A Minibinder for the Bacillota Ribonuclease P Protein

Let's begin with a histidine. It sits on a helix of our target, the protein component of ribonuclease P from Bacillota, between a tyrosine and an arginine, and its ring offers both a flat face and hydrogen-bonding nitrogens. Every structure and outcome here is computed, with no experiment behind it.

Here is the target: MKKTYVIKQNHEFRRLYHRGKSVANRYLVLYCLKNRLGHNRLGLTVSAKYGCAVERNRAKRLFREAYRLHEAEFKPGFDFVLVARARMQGASCADVEKALLKAARDLHVVQDVKEGMNG

And here is the starting binder, 94 residues long: MELLDKLLKVVKKVIKLLEKYGESKEDIDMMKFLYEIIEAKKKLLEKGEMPDSNEEEVFRQMKNVFLHNAEDIKEEMSEEAKNELEEIIKELNQ

Modelled complex:
């Protein structure tokens, strides 16, 4: 039961950048665009300037882990791209999780977690 | 498109500043890519092809991305270059 697929093609990233909504915070930039695929897709961008290959791979692992832990909380039918900011170096997984969820809430791509008061 | 034209002018000035001071190719390319993104969004708005957005919303989003990228670039700049960058950024508030 796979929920999210990987964006690999350059033209798919470009379409998301050009047409999608975005928000930046301390650690990352999140782009999102509604799709018509019935599932989510995720792309990760870590520039060469971010650091050496080891550091860039760690950034990608932090993004994948943060997304995986909260995958069910995202609205279905969206393409996402996460871009690592230089400031994300040294961030904990918890820091990245908080930043991701904040960005997702700001873009209104988190599913509602509360619909009323608990009695 | 007055807001997005202003942002495009500011981003172009930053690109020229980075070239003047011989800043990294990666920073220059990133700002050029941001310019492309903003320009593409402007054209889509002009064609009515972004029905869930307006110019003011796109401007706020792209300004936010630009300012965060500019902060990242600034950390590596000389004090002289930083001062020029900050002056360029102030143009967004005029």
């Amino acid at each position: 039961m796979k929920k999210t697929y990987v964006i690999k093609q350059n033209h798919e990233f470009r379409r998301l950048y050009h047409r999608g909504k975005s928000v930046a915070n301390r650690y990352l930039v999140l782009y999102c665009l509604k799709n018509r695929l019935g599932h989510n897709r995720l792309g990760l961008t870590v520039s060469a300037k971010y650091g050496c290959a080891v550091e860039r791979n760690r950034a990608k692992r932090l993004f994948r882990e943060a997304y995986r832990l909260h995958e069910a909380e995202f609205k279905p039918g969206f393409d996402f791209v996460l871009v690592a900011r230089a400031r994300m170096q040294g961030a904990s997984c918890a820091d990245v999780e908080k930043a991701l969820l904040k960005a997702a809430r700001d873009l209104h791509v988190v599913q509602d977690v509360k619909e009323g008061m608990n009695g | 498109m007055e807001l997005l034209d202003k942002l495009l002018k500011v981003v172009k000035k930053v690109i020229k500043l980075l070239e003047k001071y011989g800043e990294s190719k990666e920073d220059i390319d990133m700002m050029k890519f941001l310019y492309e993104i903003i320009e593409a969004k402007k054209k889509l708005l002009e064609k009515g092809e972004m029905p869930d957005s307006n110019e003011e919303e796109v401007f706020r989003q792209m300004k936010n991305v630009f300012l965060h990228n500019a902060e990242d670039i600034k950390e590596e700049m000389s004090e002289e270059a930083k001062n020029e960058l900050e002056e360029i950024i102030k143009e967004l508030n005029q």

That histidine is target H18. The binder's second helix and following loop cover it and its neighbors, Y17 and R19. The third helix runs along target strand residues K21 to N25 and reaches target R85 and R87, and both helices meet target K49. At each step, a script makes substitutions in the binder, and we compare the result with the running best.

Step 1. Per the model, E26D with E49P probably impairs recognition of the target severely. Binder E26 lies against target K49, and binder E49 forms a salt bridge with target R19. Aspartate shortens the first, while proline removes the second's charge and constrains its loop. The variant has no reliable bound structure, so either could be responsible.

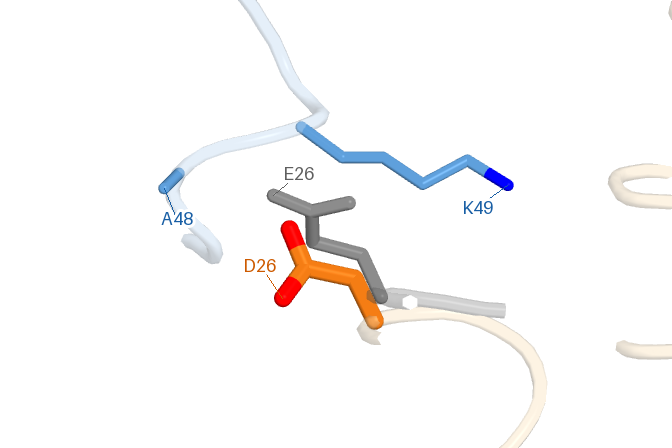
E26D near target A48 and K49, with the old side chain gray, the new one orange and target residues blue, as in all the close-ups. Throughout, dashed lines are the polar contacts of just the one model drawn; the description keeps to bonds found in a majority of the models.

Step 2. Honestly, the E36L and L44T mutant looks like a big setback for predicted binding. Binder E36 hydrogen-bonds to target H18, which a leucine side chain cannot do. L44 rests against target R19, and threonine offers less nonpolar surface. The model cannot place this variant with confidence.

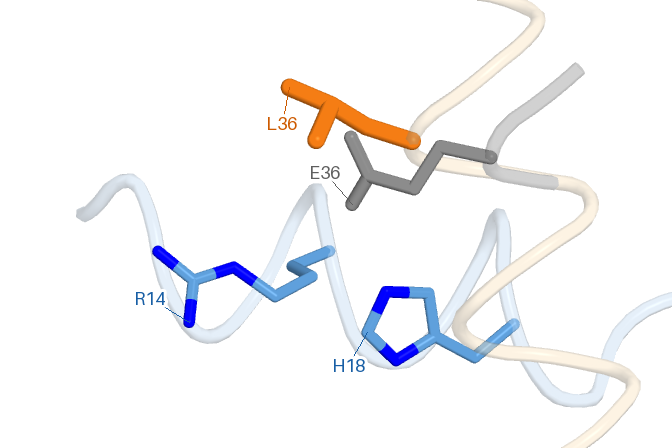
E36L beside target R14 and H18.

Step 3. Modeling suggests that, upon L44Q and N64H, the binder loses much of its affinity. Binder N64 hydrogen-bonds to the backbone of target A24, and a bulkier ring may not reproduce that geometry. Glutamine also puts a polar group beside target R19. Without a trustworthy pose, both explanations stay open.

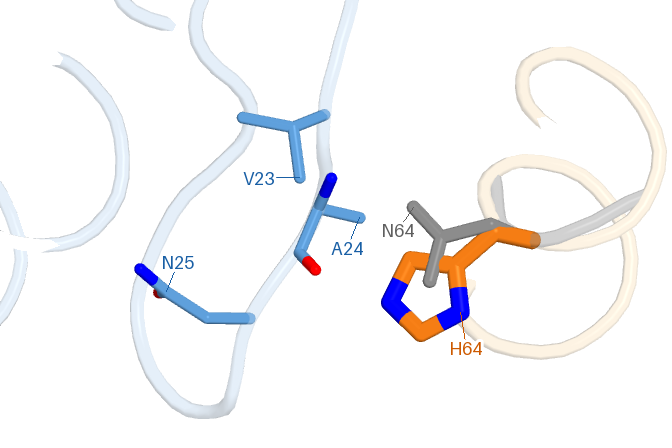
N64H near target V23, A24 and N25, with the variant laid onto the earlier design's pose.

Step 4. Now, when it comes to I37A with D52Y, predicted binding gets far worse. Binder I37 leans on target Y17, and alanine would give up most of that hydrophobic contact. D52, in the loop, only grazes target K21. I suspect the alanine, but the variant's placement is uncertain and the tyrosine may matter too.

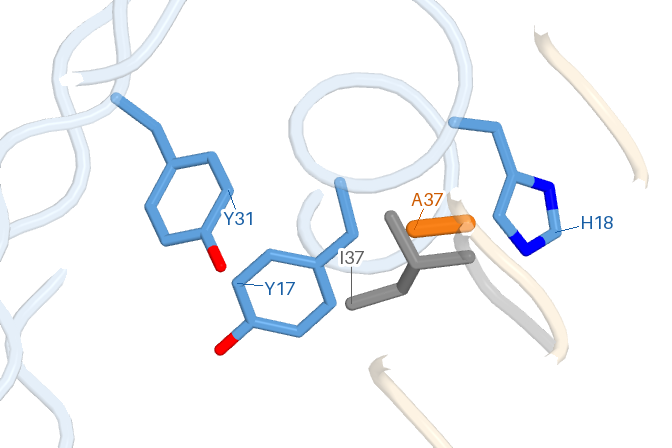
I37A among target Y17, H18 and Y31.

Step 5. Per the model, E36T with L44Y probably weakens recognition greatly. This time we have a structure to read. The new tyrosine still lies against target R19, but threonine at 36 makes no lasting contact. It seems too short to reach target H18, making the lost hydrogen bond the likelier cause.

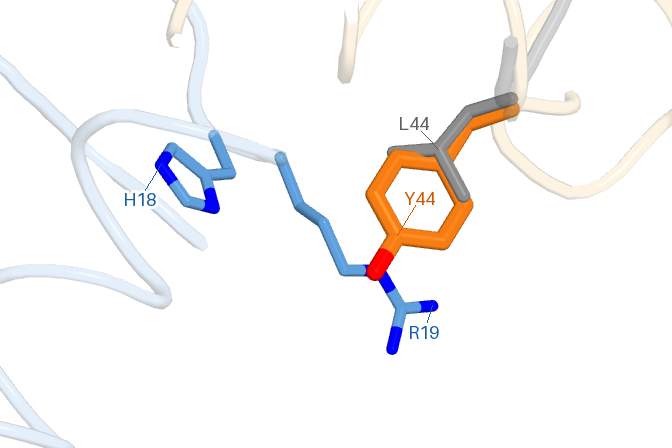
L44Y beside target H18 and R19.

Step 6. Honestly, the K41S and E71D mutant looks far weaker in the prediction. Binder K41 lies along target H18 and hydrogen-bonds to the backbone of target Y17, H18 and G20, a job that suits a long side chain with an ammonium tip. E71 pairs with target R87. Both replacements plausibly fall short of their partners, though no dependable pose shows it.

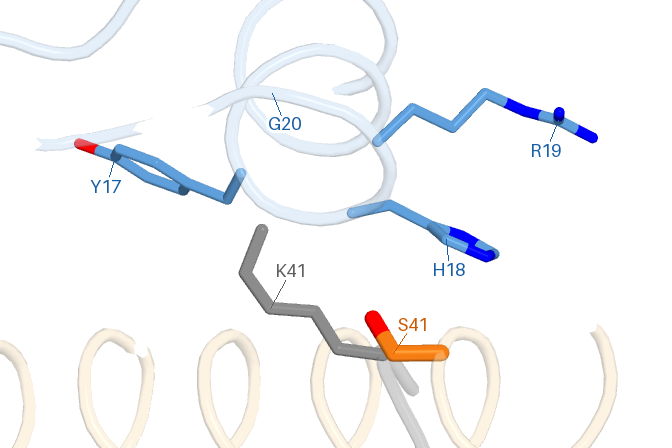
K41S facing target Y17, H18, R19 and G20.

Step 7. Modeling suggests that, upon E26D and E36S, affinity falls sharply. Aspartate at 26 keeps its contact with target K49, whereas serine at 36 loses hold of target H18. Leucine, threonine and serine at 36 have now all accompanied large losses. That points to the glutamate's hydrogen bond, although it is never changed alone.

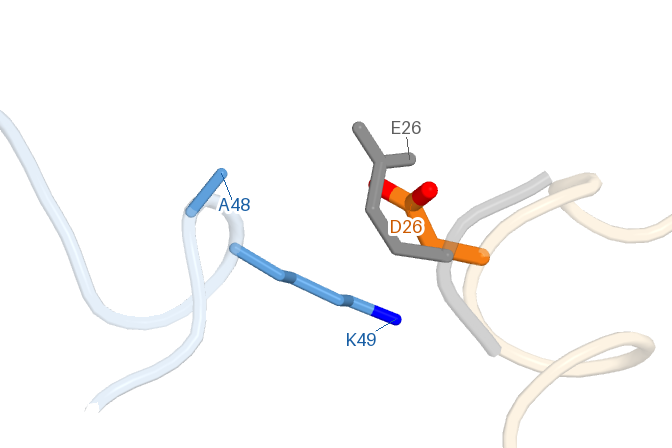
E26D next to target A48 and K49.

Step 8. Now, with I37F and A40V, modeled binding gets much worse. Binder I37 and A40 sit against target Y17 and H18, respectively, and both replacements add bulk. The model finds no convincing pose, so crowding is only my inference. With step 4, this hints that position 37 needs a close fit in size.

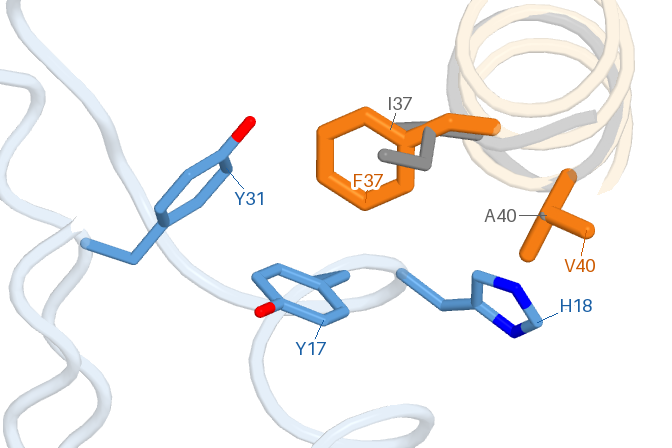
I37F and A40V near target Y17, H18 and Y31, with the variant laid onto the earlier design's pose.

Step 9. Per the model, H68Y with E76D probably enhances recognition. Tyrosine keeps the histidine's contacts with target A24, N25 and R85, although a backbone hydrogen bond to R85 disappears. Aspartate at 76 preserves the salt bridge with target K49. The larger ring may fill its site better, or the shorter acid may sit more comfortably. We carry both forward as the running best.

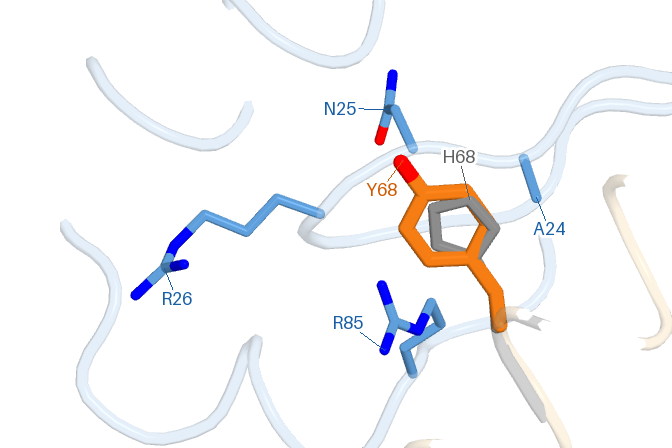
H68Y among target A24, N25, R26 and R85.

Step 10. Honestly, the E2P and I73V mutant looks like an improvement in predicted binding. Position 2, at the start of the first helix, has no stable target contact before or after, and position 73 just brushes target K49 either way. The contacts don't explain the gain. Both substitutions join the running best.

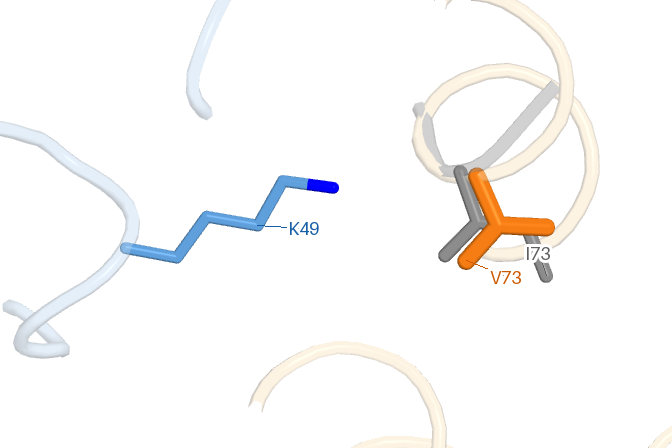
I73V near target K49.

Step 11. Modeling suggests that, upon D27S and M50L, the binder gains affinity. Serine gives up the salt bridge with target K49 and now hardly meets it. Leucine settles against target R19, where methionine only skimmed H18 and R19, and binder E26 picks up a contact with target A48. Better packing may outweigh the lost charge pair. This becomes the running best.

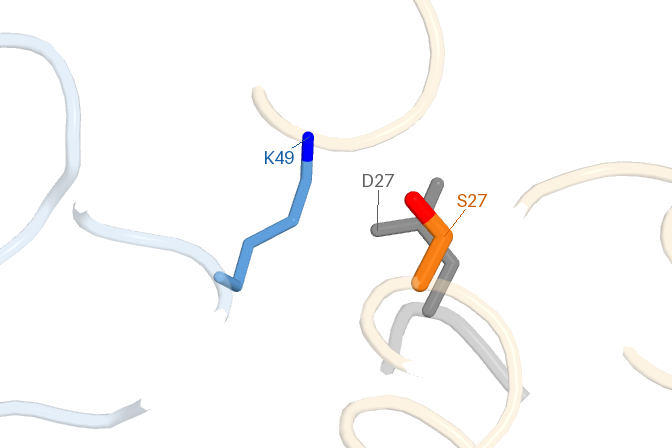
D27S beside target K49.

Step 12. Now, when it comes to E57W with D76E, predicted binding gets worse. Binder E57 forms a salt bridge with target K21, and tryptophan makes only glancing contact there. Glutamate at 76 still pairs with target K49. The lost bridge is the visible change, but we have also undone part of step 9.

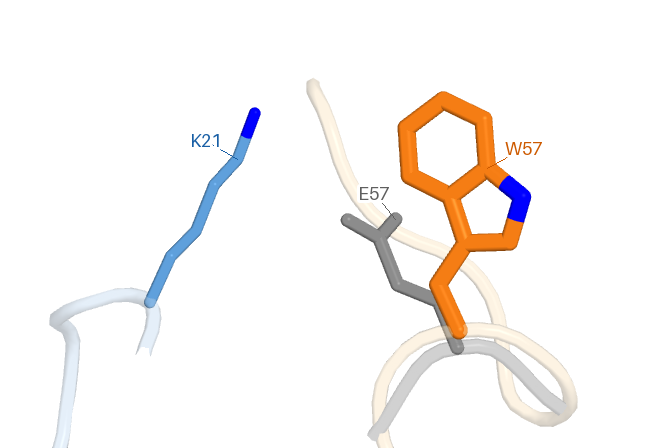
E57W near target K21.

Step 13. Per the model, L44Y with N69S probably leaves recognition about intact. Tyrosine covers target H18 and R19 as leucine does, and neither residue at 69 engages the target steadily. Binder K41 loses its hydrogen bond to the target H18 backbone, and binder E49 its salt bridge with target R19. Still, tyrosine is tolerated here, which strengthens the case against E36T in step 5. The running best stays.

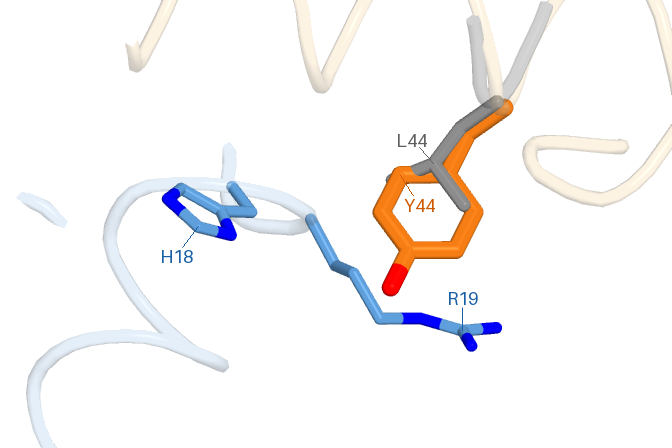
L44Y against target H18 and R19.

Step 14. Honestly, the F33M and D52S mutant looks like a wash in the model. Methionine takes over phenylalanine's contact with target Y17, so nonpolar bulk may be enough there. In the running best, binder D52 makes a backbone hydrogen bond with target K21, and serine loses it at little apparent cost. Neither substitution is kept.

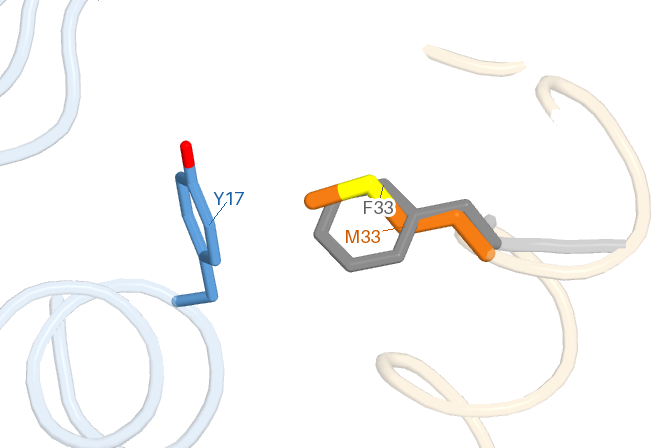
F33M against target Y17.

Step 15. Modeling suggests that, upon D52T and E57I, the binder loses affinity. Both positions let go of target K21, so the backbone hydrogen bond and the salt bridge vanish together. Since the former seems dispensable in step 14, and step 12 also removes E57, I read the acid at 57 as the more important.

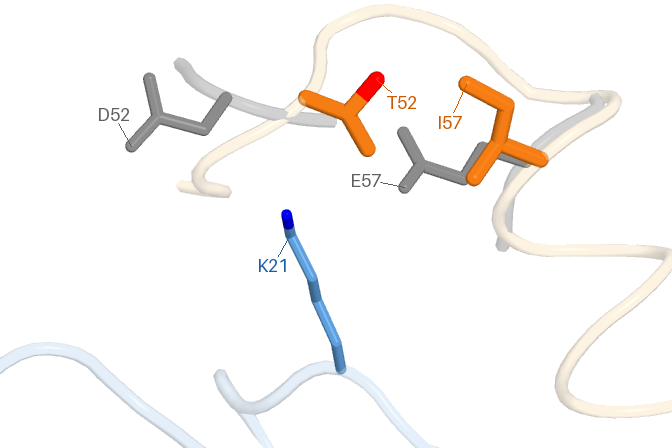
D52T and E57I around target K21.

Step 16. Now, for D52E with E87K, predicted binding stays about where it is. Glutamate at 52 keeps the hydrogen bond to target K21, as you might expect of a bond made through the backbone. Binder position 87, on the fourth helix, has no persistent target contact with either charge. The running best is unchanged.

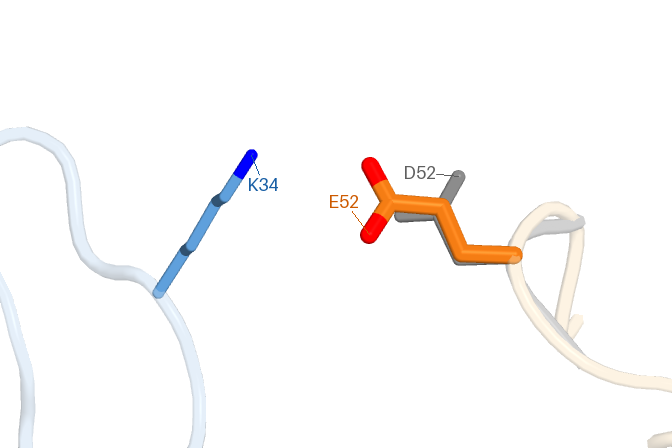
D52E shown with target K34.

Step 17. Per the model, E26D with D72W probably damages recognition badly. Binder E26 now touches target A48 and K49, and D72 forms a salt bridge with target R85. Tryptophan puts a large neutral ring into that basic patch, a plausible cause. But the pose is unresolved, and every variant carrying E26D has also fared poorly.

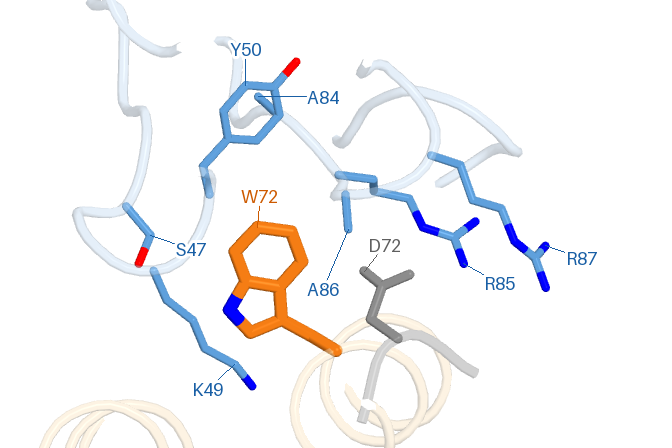
D72W amid target K49, R85 and R87 and their neighbors.

Step 18. Honestly, the V65F and Y68F mutant looks like a major predicted loss. Binder V65 lightly contacts target S22, A24, V29 and Y31, where phenylalanine may not fit. At 68, the ring facing target A24, N25 and R85 loses its hydroxyl. With no credible pose, we can't separate crowding from lost polarity.

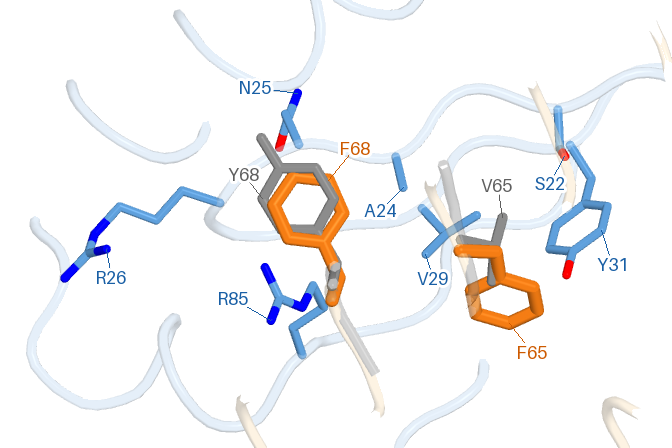
V65F and Y68F near target S22, A24, N25, V29, Y31 and R85.

Step 19. Modeling suggests that, upon L44A and D72R, the binder loses a great deal of affinity. Alanine strips away most of the side chain covering target H18 and R19. Arginine replaces the acid paired with target R85 with a like charge, inviting repulsion. Either could explain why the model cannot settle on a complex.

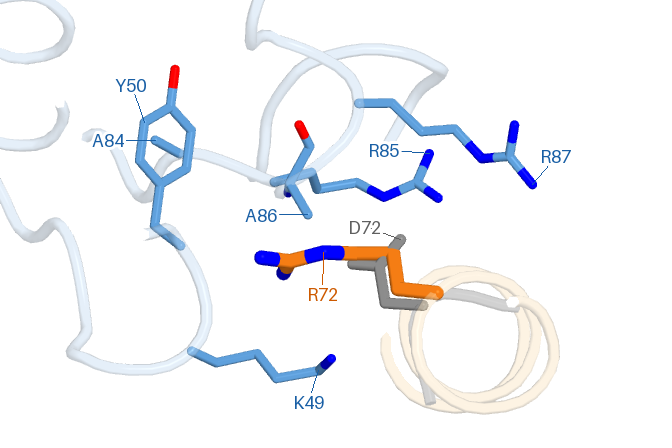
D72R near target K49, R85 and R87, with the variant laid onto the earlier design's pose.

So the best design overall comes from step 11, carrying E2P, D27S, M50L, H68Y, I73V and E76D. Its predicted binding is far better than the start's, and its interface is modeled with confidence.

Here is its sequence: MPLLDKLLKVVKKVIKLLEKYGESKESIDMMKFLYEIIEAKKKLLEKGELPDSNEEEVFRQMKNVFLYNAEDVKEDMSEEAKNELEEIIKELNQ

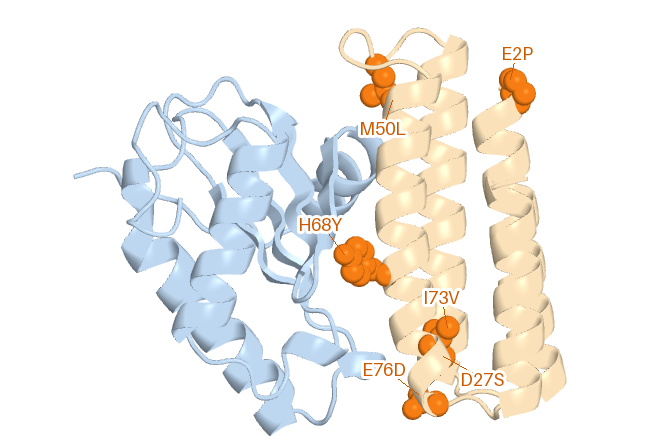
The final complex, with the target pale blue, the binder pale orange and side chains that differ from the start as orange spheres.

What does this target want? Bearing in mind that the substitutions all come in pairs, the predictions favor a close fit around target Y17, H18 and R19. On the binder, that means glutamate at 36 and lysine at 41 for hydrogen bonds, isoleucine at 37, a small residue at 40, and substantial hydrophobic side chains at 33, 44 and 50. Along the target strand, they favor asparagine at 64, a compact residue at 65 and tyrosine at 68.

Around that core, they favor binder acids facing target bases: E49 for R19, E57 for K21, D72 for R85, E71 and E75 for R87, and D76 for K49, with E26 alongside. The acid at 27 appears expendable, and position 52 has some latitude. The modeled losses argue against shortening 36 or 41, resizing 37, putting small or polar aliphatic residues at 44, adding bulk at 40 or 65, and removing the negative charge at 57 or 72.